Recognition of an AsnC/Lrp ligand binding domain protein by an antibody Fv

The target is a transcription regulator AsnC/Lrp ligand binding domain-containing protein from Nitrososphaerota, or possibly one domain of it: MTITVILHIYVESNKLENVCKLLNSMHEVSDVFEVTGDYDVIAVMEAESVSKFREILKTDLLKIEGIKAITSSIVLHTHKRNGEVLEV

The starting binder is an antibody Fv: VH: EVQLQQSGTVLARPGASVKMSCEASGYTSTLVSFHWVKQRPGQGLEWIGAIRLTSGSTSYIQKFKGKAKLTAVTSTTSVYMELSSLTNEDSAVYYCTLLLLETFYTYWGQGTLVTVSA VL: EIVLTQSPVTLSVTPGDSVSLSCRASRDISDYLHWFQQTSHESPRLLIKYASELVSGIPSRFSGSGSGTDFTLSINSVETEDFGMYFCQQTNSRLRTFGGGTKLEIK

Computed backbone of the complex, before any changes:
Amino acid sequence: MTITVILHIYVESNKLENVCKLLNSMHEVSDVFEVTGDYDVIAVMEAESVSKFREILKTDLLKIEGIKAITSSIVLHTHKRNGEVLEV
Amino acid sequence: EVQLQQSGTVLARPGASVKMSCEASGYTSTLVSFHWVKQRPGQGLEWIGAIRLTSGSTSYIQKFKGKAKLTAVTSTTSVYMELSSLTNEDSAVYYCTLLLLETFYTYWGQGTLVTVSA
Amino acid sequence: EIVLTQSPVTLSVTPGDSVSLSCRASRDISDYLHWFQQTSHESPRLLIKYASELVSGIPSRFSGSGSGTDFTLSINSVETEDFGMYFCQQTNSRLRTFGGGTKLEIK
């Protein structure tokens, strides 16, 4: 069973392209959005567990040059994805 | 210097399983993942899948789901690929490569030759 | 899955010629296209990343161009060591794919 995590990422303005390219390189990451508002980037990723997500966050993600902060949201339930309703 | 050492040639019978290894040394980067690539004799490259060293998180292309299984041992910076239910179609050279923050796919192992014959 | 179509399948040239190899993606992959060289019996060697970024240590006679669906690897004045296979790879998708390859051979 995997979990889905939504990353809200605040980025140094001159590092946006670099951060997006690195996120795009990750096989766990399914979506990367450059957004307006309080954050600069939203990324969606999969992890095998909360503890494994915490490990990649602390050891890898927060060490990416140009990331100022990450707020993560663990998805509790996915109702619709890619235009299709999901049944659980 | 970054080096990837893969395990030696495998001779196997149809229906068996094989487990091969890839050990990395000399890197200092974060966000390390190992990627595996298949190449049949005289043919092109096929991406199999990837594993995140720190979390053990895996992704596989559909063709290899159920065929290949990737595992990682963080303490020795090693990954393993197990191929199950071997057939003649699995005879190939299997490469591992690192995806690193600064060097991308620069570093490759020497390949592991798998030969499946009756 | 994103299909990469490489052309020509085989390209026969004389050392000193300049050549271009094509890779076409089945959908827009931005600049997430990379080029590898494989000479006989060796592991693949990364030449170009992100369509046009020359990898450190790769001779400047290699260059890449393109974005979206159409990409080109150019070799200015082919040297004898350049003969072999060339593959494109996309990383636009989390599930990577390779093109079928172009064989560069001596005429």

Heavy- and light-chain residues carry the prefixes H: and L:, and target residues have none. Numbering runs sequentially along each chain, following no antibody scheme.

The site spans two helical stretches and a loop. At the start, the light chain meets K21, N24 and S25 on one helix, while H:L101 rests against L22. In the loop, H27 lies among H:A50, H:R52, H:S59 and L:R94, and E28 forms a salt bridge with H:R52. On the other helical stretch, H:L31 and H:T54 meet D60, and H:S55 reaches K52.

All structures and effects described here are computed predictions of the interface, not measurements. Each design is compared with the parent sequence, the best so far, and its replacements are kept only if it improves on that parent.

1. H:S33->E + L:N92->A has a positive predicted effect. The serine in CDR-H1 only grazes H27, whereas the longer glutamate lies against it and hydrogen bonds to its backbone. That reach plausibly outweighs the like charge of nearby E28. Position L:92 has no stable contact in either form, although its share cannot be separated. Both replacements enter the parent sequence.

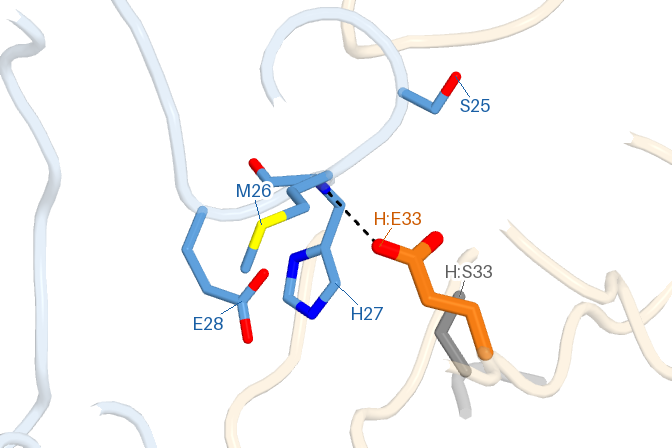
H:S33->E beside target H27 and E28, with the old side chain gray, the new one orange and target residues blue. The close-ups each come from a single predicted structure, whose polar contacts are dashed; the text follows the consensus of the predictions, so the two can differ.

2. For H:L53->P + L:S30->R, the predicted effect is positive. Neither position holds a steady contact before or after, so direct interactions do not explain the gain. Elsewhere, L:R94 acquires a hydrogen bond to the E28 backbone, perhaps through a small shift in pose. Both replacements are carried forward.

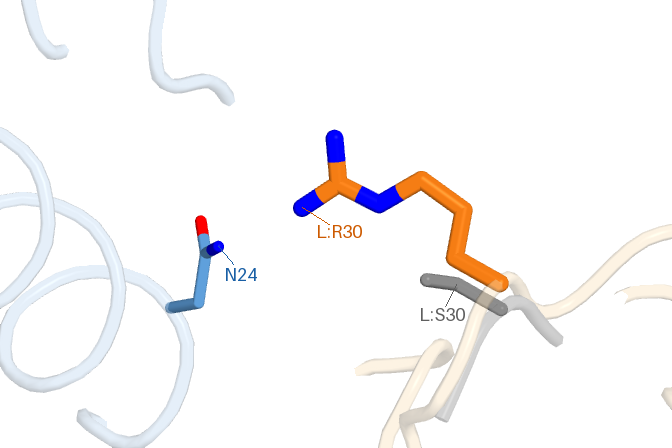
L:S30->R near target N24.

3. H:R52->L + H:T54->W has a strongly negative predicted effect. Leucine still touches E28 but cannot form the arginine's salt bridge. Tryptophan reaches I56 and makes a backbone hydrogen bond with K52, while the threonine's bonds to T59 and D60 disappear. Hydrophobic contact appears to be a poor substitute for polar pairing in this part of CDR-H2.

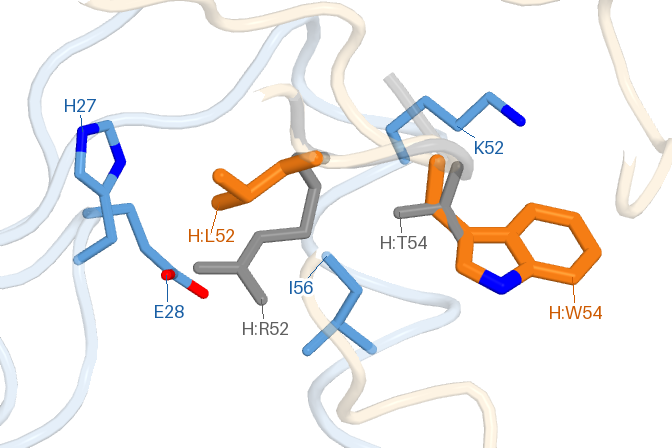
H:R52->L + H:T54->W near target H27, E28, K52 and I56, with the old binder laid onto the new pose.

4. The predicted effect of H:L31->Y + H:S57->Y is strongly negative. H:L31 lies against D60, K63 and I64; tyrosine adds bonds to the target backbone but gives up K63. H:Y57 spreads across H27, E28 and E46 without the serine's backbone hydrogen bond to H27. Neighbouring H:S55 and H:S59 also lose contacts, suggesting that the rings displace the loops.

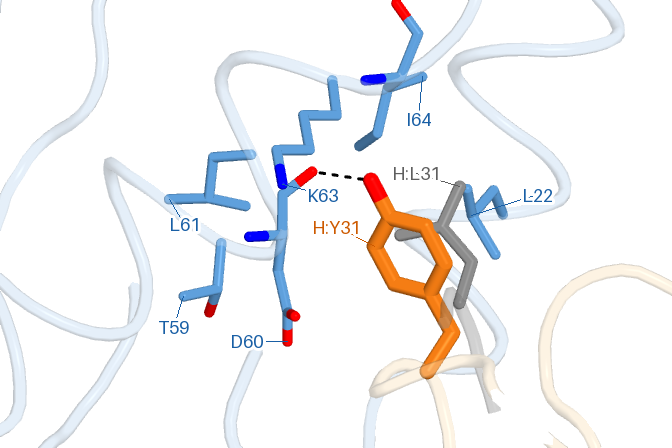
H:L31->Y beside target D60, K63 and I64.

5. With H:L31->R + H:E33->H, the predicted effect is strongly negative. No reliable binding arrangement emerges, so the new contacts are unknown. The design removes the leucine lying against D60, K63 and I64 along with the glutamate that holds H27. Placing arginine near the positive K63 may add to the cost.

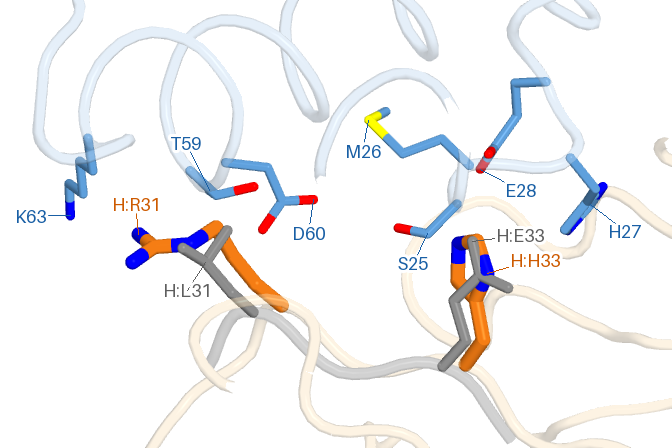
H:L31->R + H:E33->H with target H27, E28, D60 and K63.

6. H:T28->S + H:L100->N + L:L95->S gives a positive predicted effect. None of these positions steadily touches the target in either form. Elsewhere, H:F104 settles against K21 and L22, and H:T54 against T59, while L:R94 loses its bonds to the H27 and E28 backbone. The benefit is probably indirect and cannot be assigned to one replacement. All three join the parent sequence.

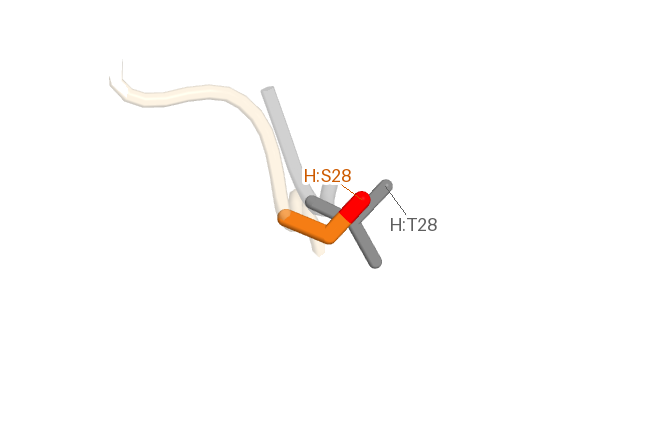
H:T28->S, with no target residue close enough to be drawn.

7. For H:L31->V + H:R52->L + H:S59->Q, the predicted effect is large and negative. The binder cannot be placed with confidence. In the parent sequence, these positions supply the contact with D60, K63 and I64, the E28 salt bridge and a hydrogen bond to H27. Leucine cannot preserve the bridge, but any of the replacements could contribute.

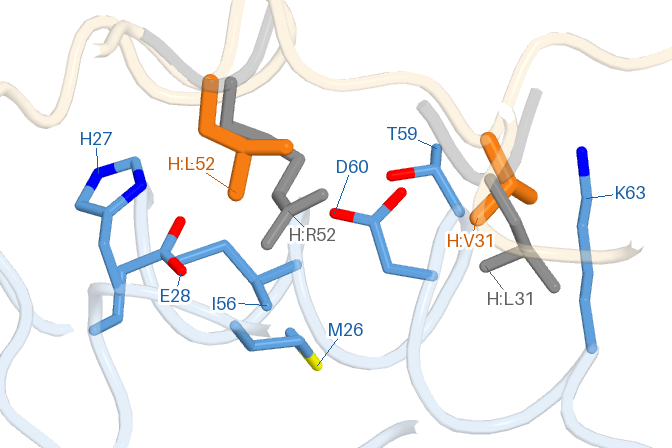
H:L31->V + H:R52->L with target H27, E28, D60 and K63.

8. H:L101->V + L:Y32->L has a negative predicted effect. Valine preserves the CDR-H3 contact with L22 and S25. At L:32, however, leucine loses touch with N24, which the tyrosine both leans on and hydrogen bonds to. This is a plausible cost, although heavy-chain contacts with T59 and K63 also lapse.

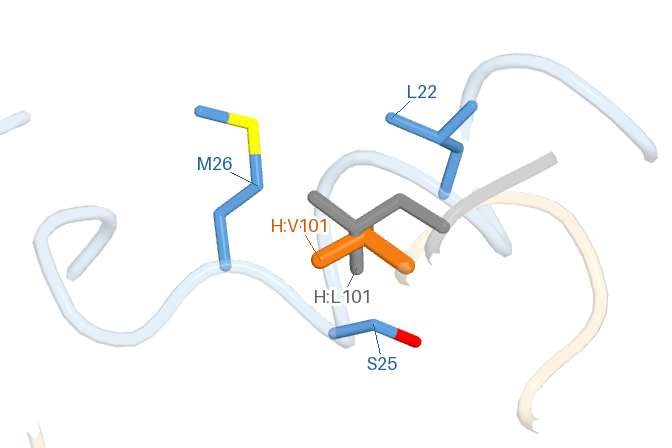
H:L101->V beside target L22, S25 and M26.

9. The predicted effect of H:R52->Q + H:S55->K + H:G56->L is strongly negative. The modelled complex is too uncertain to show new contacts. Glutamine lacks the charge that pairs with E28, lysine brings a positive charge to a position beside K52, and leucine replaces a flexible glycine that just brushes E48. Each could unsettle CDR-H2.

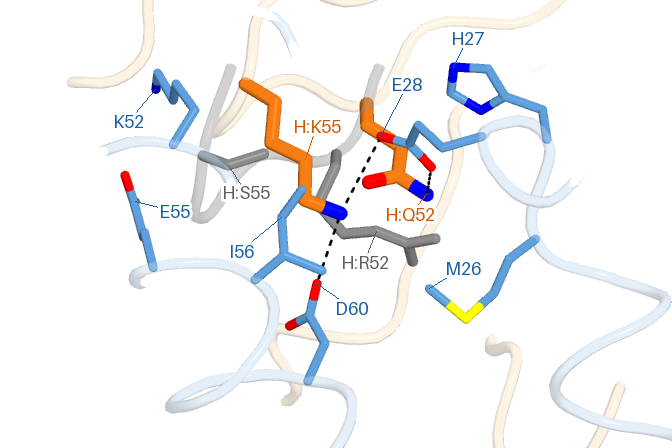
H:R52->Q + H:S55->K with target E28, K52, E55 and I56.

10. H:E33->A + H:S59->D produces a large negative predicted effect. Both positions face H27. Alanine scarcely reaches it and loses the glutamate's bond to its backbone, while aspartate stays in contact without the serine's hydrogen bond. New bonds from H:S57 to H27 and E28 apparently fail to compensate.

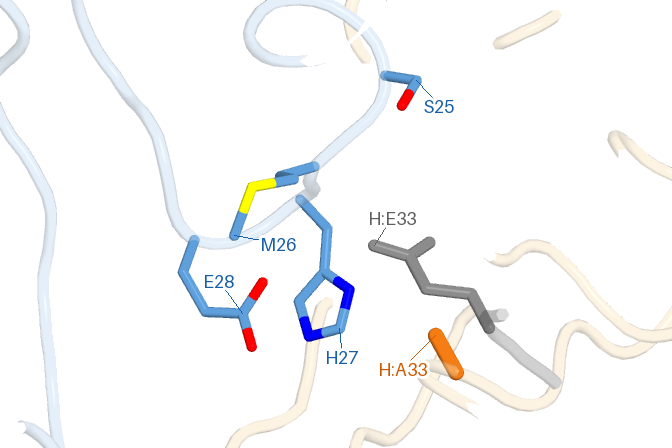
H:E33->A beside target M26, H27 and E28.

11. With H:L31->H + L:R30->Y, the predicted effect is negative. Histidine keeps the leucine's partners and adds a bond to the D60 backbone, while the light-chain replacement removes only a glancing contact with N24. The cost may lie elsewhere: H:T30 loses its bond to K63 and L:E53 its salt bridge to K21, even as H:R52 gains a bridge to D60.

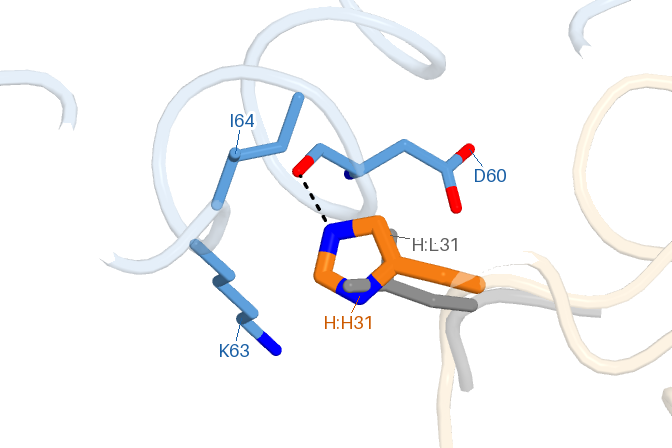
H:L31->H beside target D60, K63 and I64.

12. H:E33->S + L:I29->V has a negative predicted effect. The restored serine has no steady hold on H27, and H:A50 loses that contact too. Position L:29 makes no lasting contact either way. Together with design 1, this supports a preference for glutamate at H:33, although neither design changes it alone.

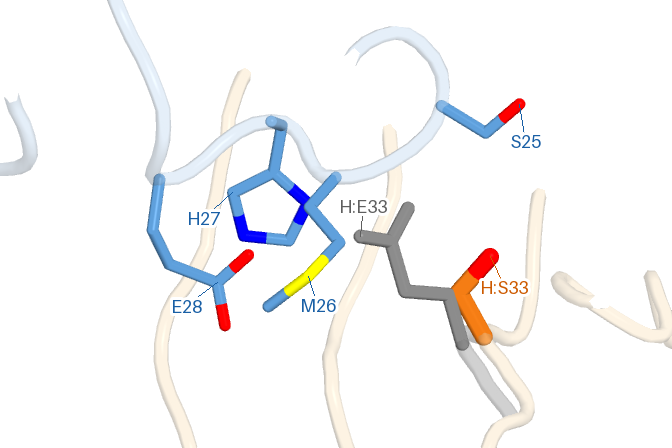
H:E33->S beside target H27 and E28.

13. For H:E33->S + H:F104->M + L:Y32->F, the predicted effect is strongly negative. Serine again lets go of H27. Methionine only brushes S25, where the phenylalanine ring covers K21 and L22, and L:F32 touches N24 but lacks the hydroxyl to bond with it. These added losses along the helix may explain the steeper fall than in design 12.

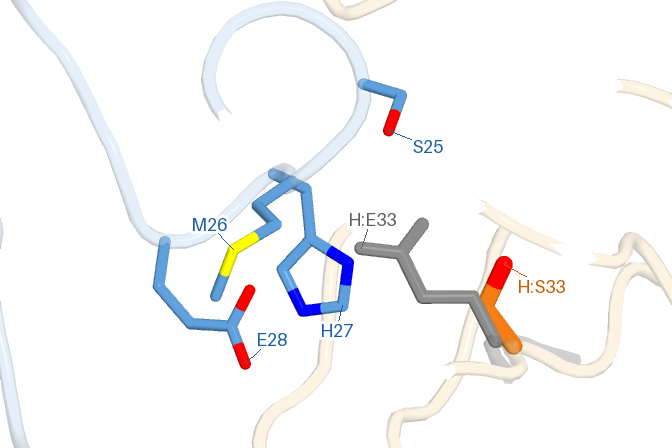
H:E33->S with target S25, M26, H27 and E28.

14. The predicted effect of H:S57->F + L:Y50->M is negative. Phenylalanine lies against H27 and E28 but, like tyrosine in design 4, loses the backbone hydrogen bond with H27. Methionine keeps neither the contact of L:Y50 with K21 nor its bond to S25. This design alone cannot apportion the cost between the chains.

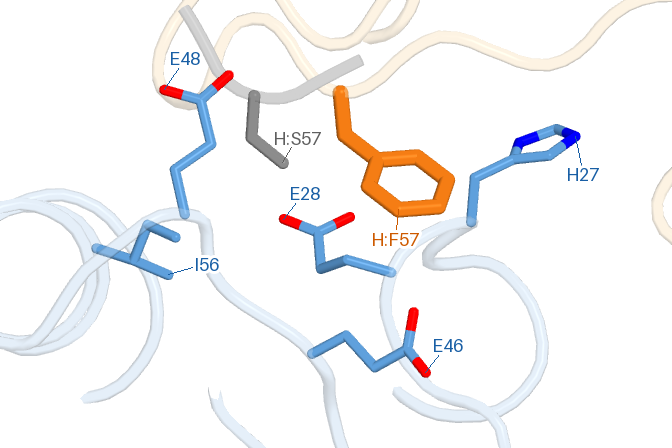
H:S57->F near target H27, E28, E46 and E48.

15. H:T30->E + H:L31->Y + H:I51->Y has a large negative predicted effect. Glutamate trades hydrogen bonds with T59 and K63 for a K63 salt bridge, and H:Y31 bonds to the backbone of D60, K63 and I64. Position H:51 loses its faint touch on H27. Meanwhile, H:E33 loses its bond to H27, H:A50 leaves that residue, and H:R52 no longer lies against E28. Gains at the edge seem to compromise the fit on the target loop.

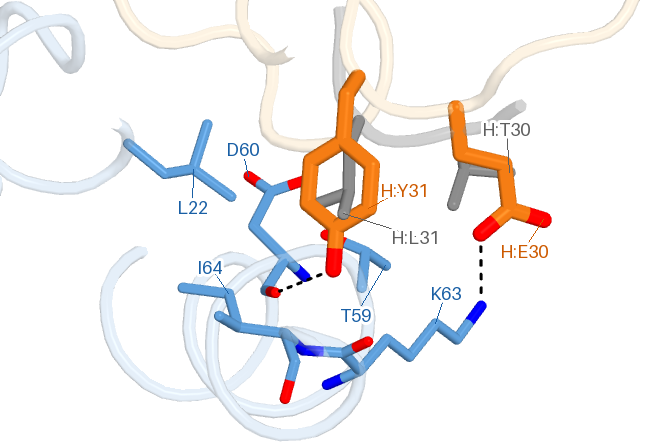
H:T30->E + H:L31->Y beside target T59, D60, K63 and I64.

16. With H:S55->A + L:Y50->M, the predicted effect is about neutral, and the parent sequence stands. Alanine loses the backbone bond with K52 but keeps I56 and adds E55. Methionine loses the bond to S25, yet this time stays against K21. Its tolerance here suggests that H:S57->F is the likelier liability in design 14.

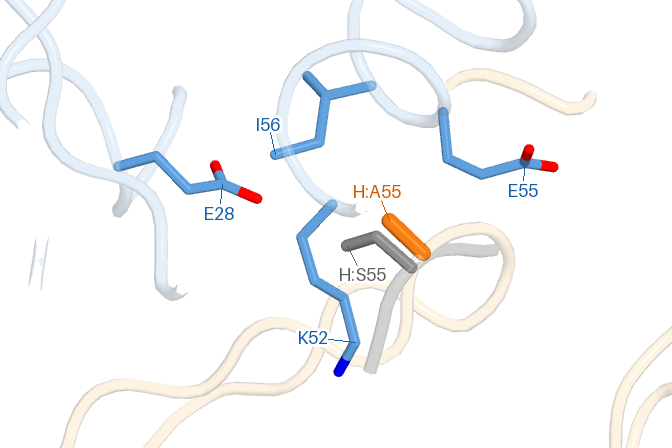
H:S55->A beside target K52, E55 and I56.

17. H:L31->K + H:E33->Y + L:R94->L gives a strongly negative predicted effect. Lysine bonds to the K63 backbone but leaves I64, tyrosine bonds to E28 and the H27 backbone, and L:94 shifts from S30 to H27. These contacts do not readily explain so large a fall. Lost bonds from H:T30 to K63 and H:T54 to T59 may contribute, as may the separation of H:A50 from H27.

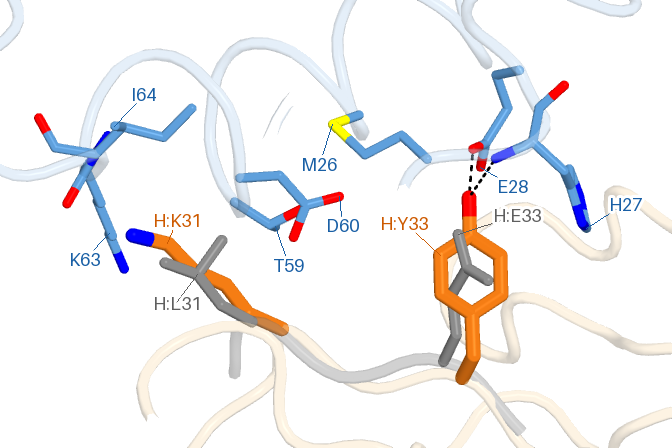
H:L31->K + H:E33->Y with target H27, E28, D60 and K63.

18. For H:S55->Q + H:S57->T, the predicted effect is strongly negative. Glutamine touches K52 and I56 but lacks the backbone bond with K52. Threonine keeps the backbone bond with H27 while moving from E28 to E48. H:T54 also parts from T59, and L:E53 loses its bridge to K21. Since design 16 tolerates loss of the K52 bond, added bulk in CDR-H2 is a more plausible cause.

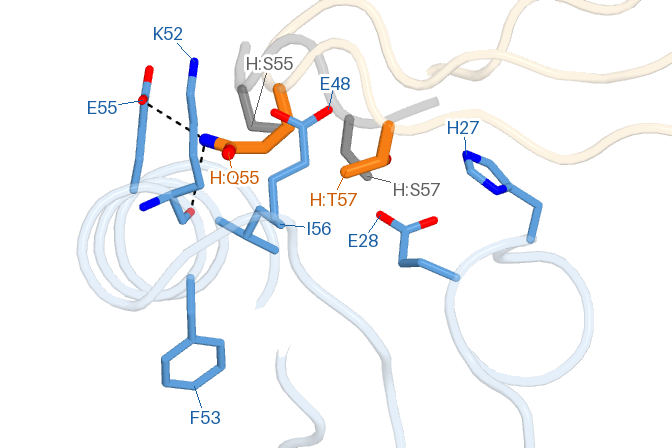
H:S55->Q + H:S57->T near target H27, E28, E48, K52 and I56.

The best overall is design 6, which carries H:T28->S + H:S33->E + H:L53->P + H:L100->N + L:S30->R + L:N92->A + L:L95->S. Their combined predicted effect is strongly positive relative to the start, and the interface is modelled with moderate confidence.

Its sequence is: VH: EVQLQQSGTVLARPGASVKMSCEASGYSSTLVEFHWVKQRPGQGLEWIGAIRPTSGSTSYIQKFKGKAKLTAVTSTTSVYMELSSLTNEDSAVYYCTLLNLETFYTYWGQGTLVTVSA VL: EIVLTQSPVTLSVTPGDSVSLSCRASRDIRDYLHWFQQTSHESPRLLIKYASELVSGIPSRFSGSGSGTDFTLSINSVETEDFGMYFCQQTASRSRTFGGGTKLEIK

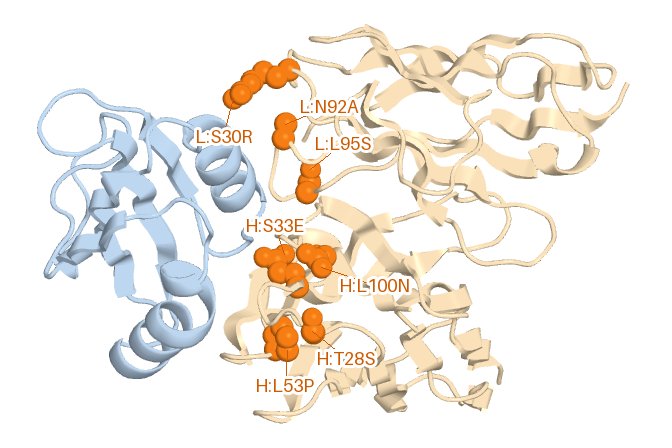
The whole final complex, with the target pale blue, the binder pale orange and side chains that differ from the start as orange spheres.

The predictions favor a binder that holds the H27 and E28 loop with polar side chains: glutamate at H:33 against H27, arginine at H:52 paired with E28, and small serines at H:57 and H:59. Beside the loop, they favor leucine at H:31 against D60, K63 and I64, with threonines at H:30 and H:54 supplying hydrogen bonds. Along the helix from K21 to S25, H:L101 and H:F104 provide nonpolar cover, L:Y32 bonds to N24, L:R96 bonds to the S25 backbone, and the acidic L:D31 and L:E53 pair with K21.

Because every design combines replacements, these preferences are inferences. The predictions argue against removing the charge at H:52, exchanging H:E33 or H:L31, and enlarging H:55 or H:57, whereas alanine at H:55 together with methionine at L:50 is tolerated. They favor preserving the close polar fit around H27 over adding bulky groups for extra contact, and they leave room for gains at loop positions that have no steady contact with the target.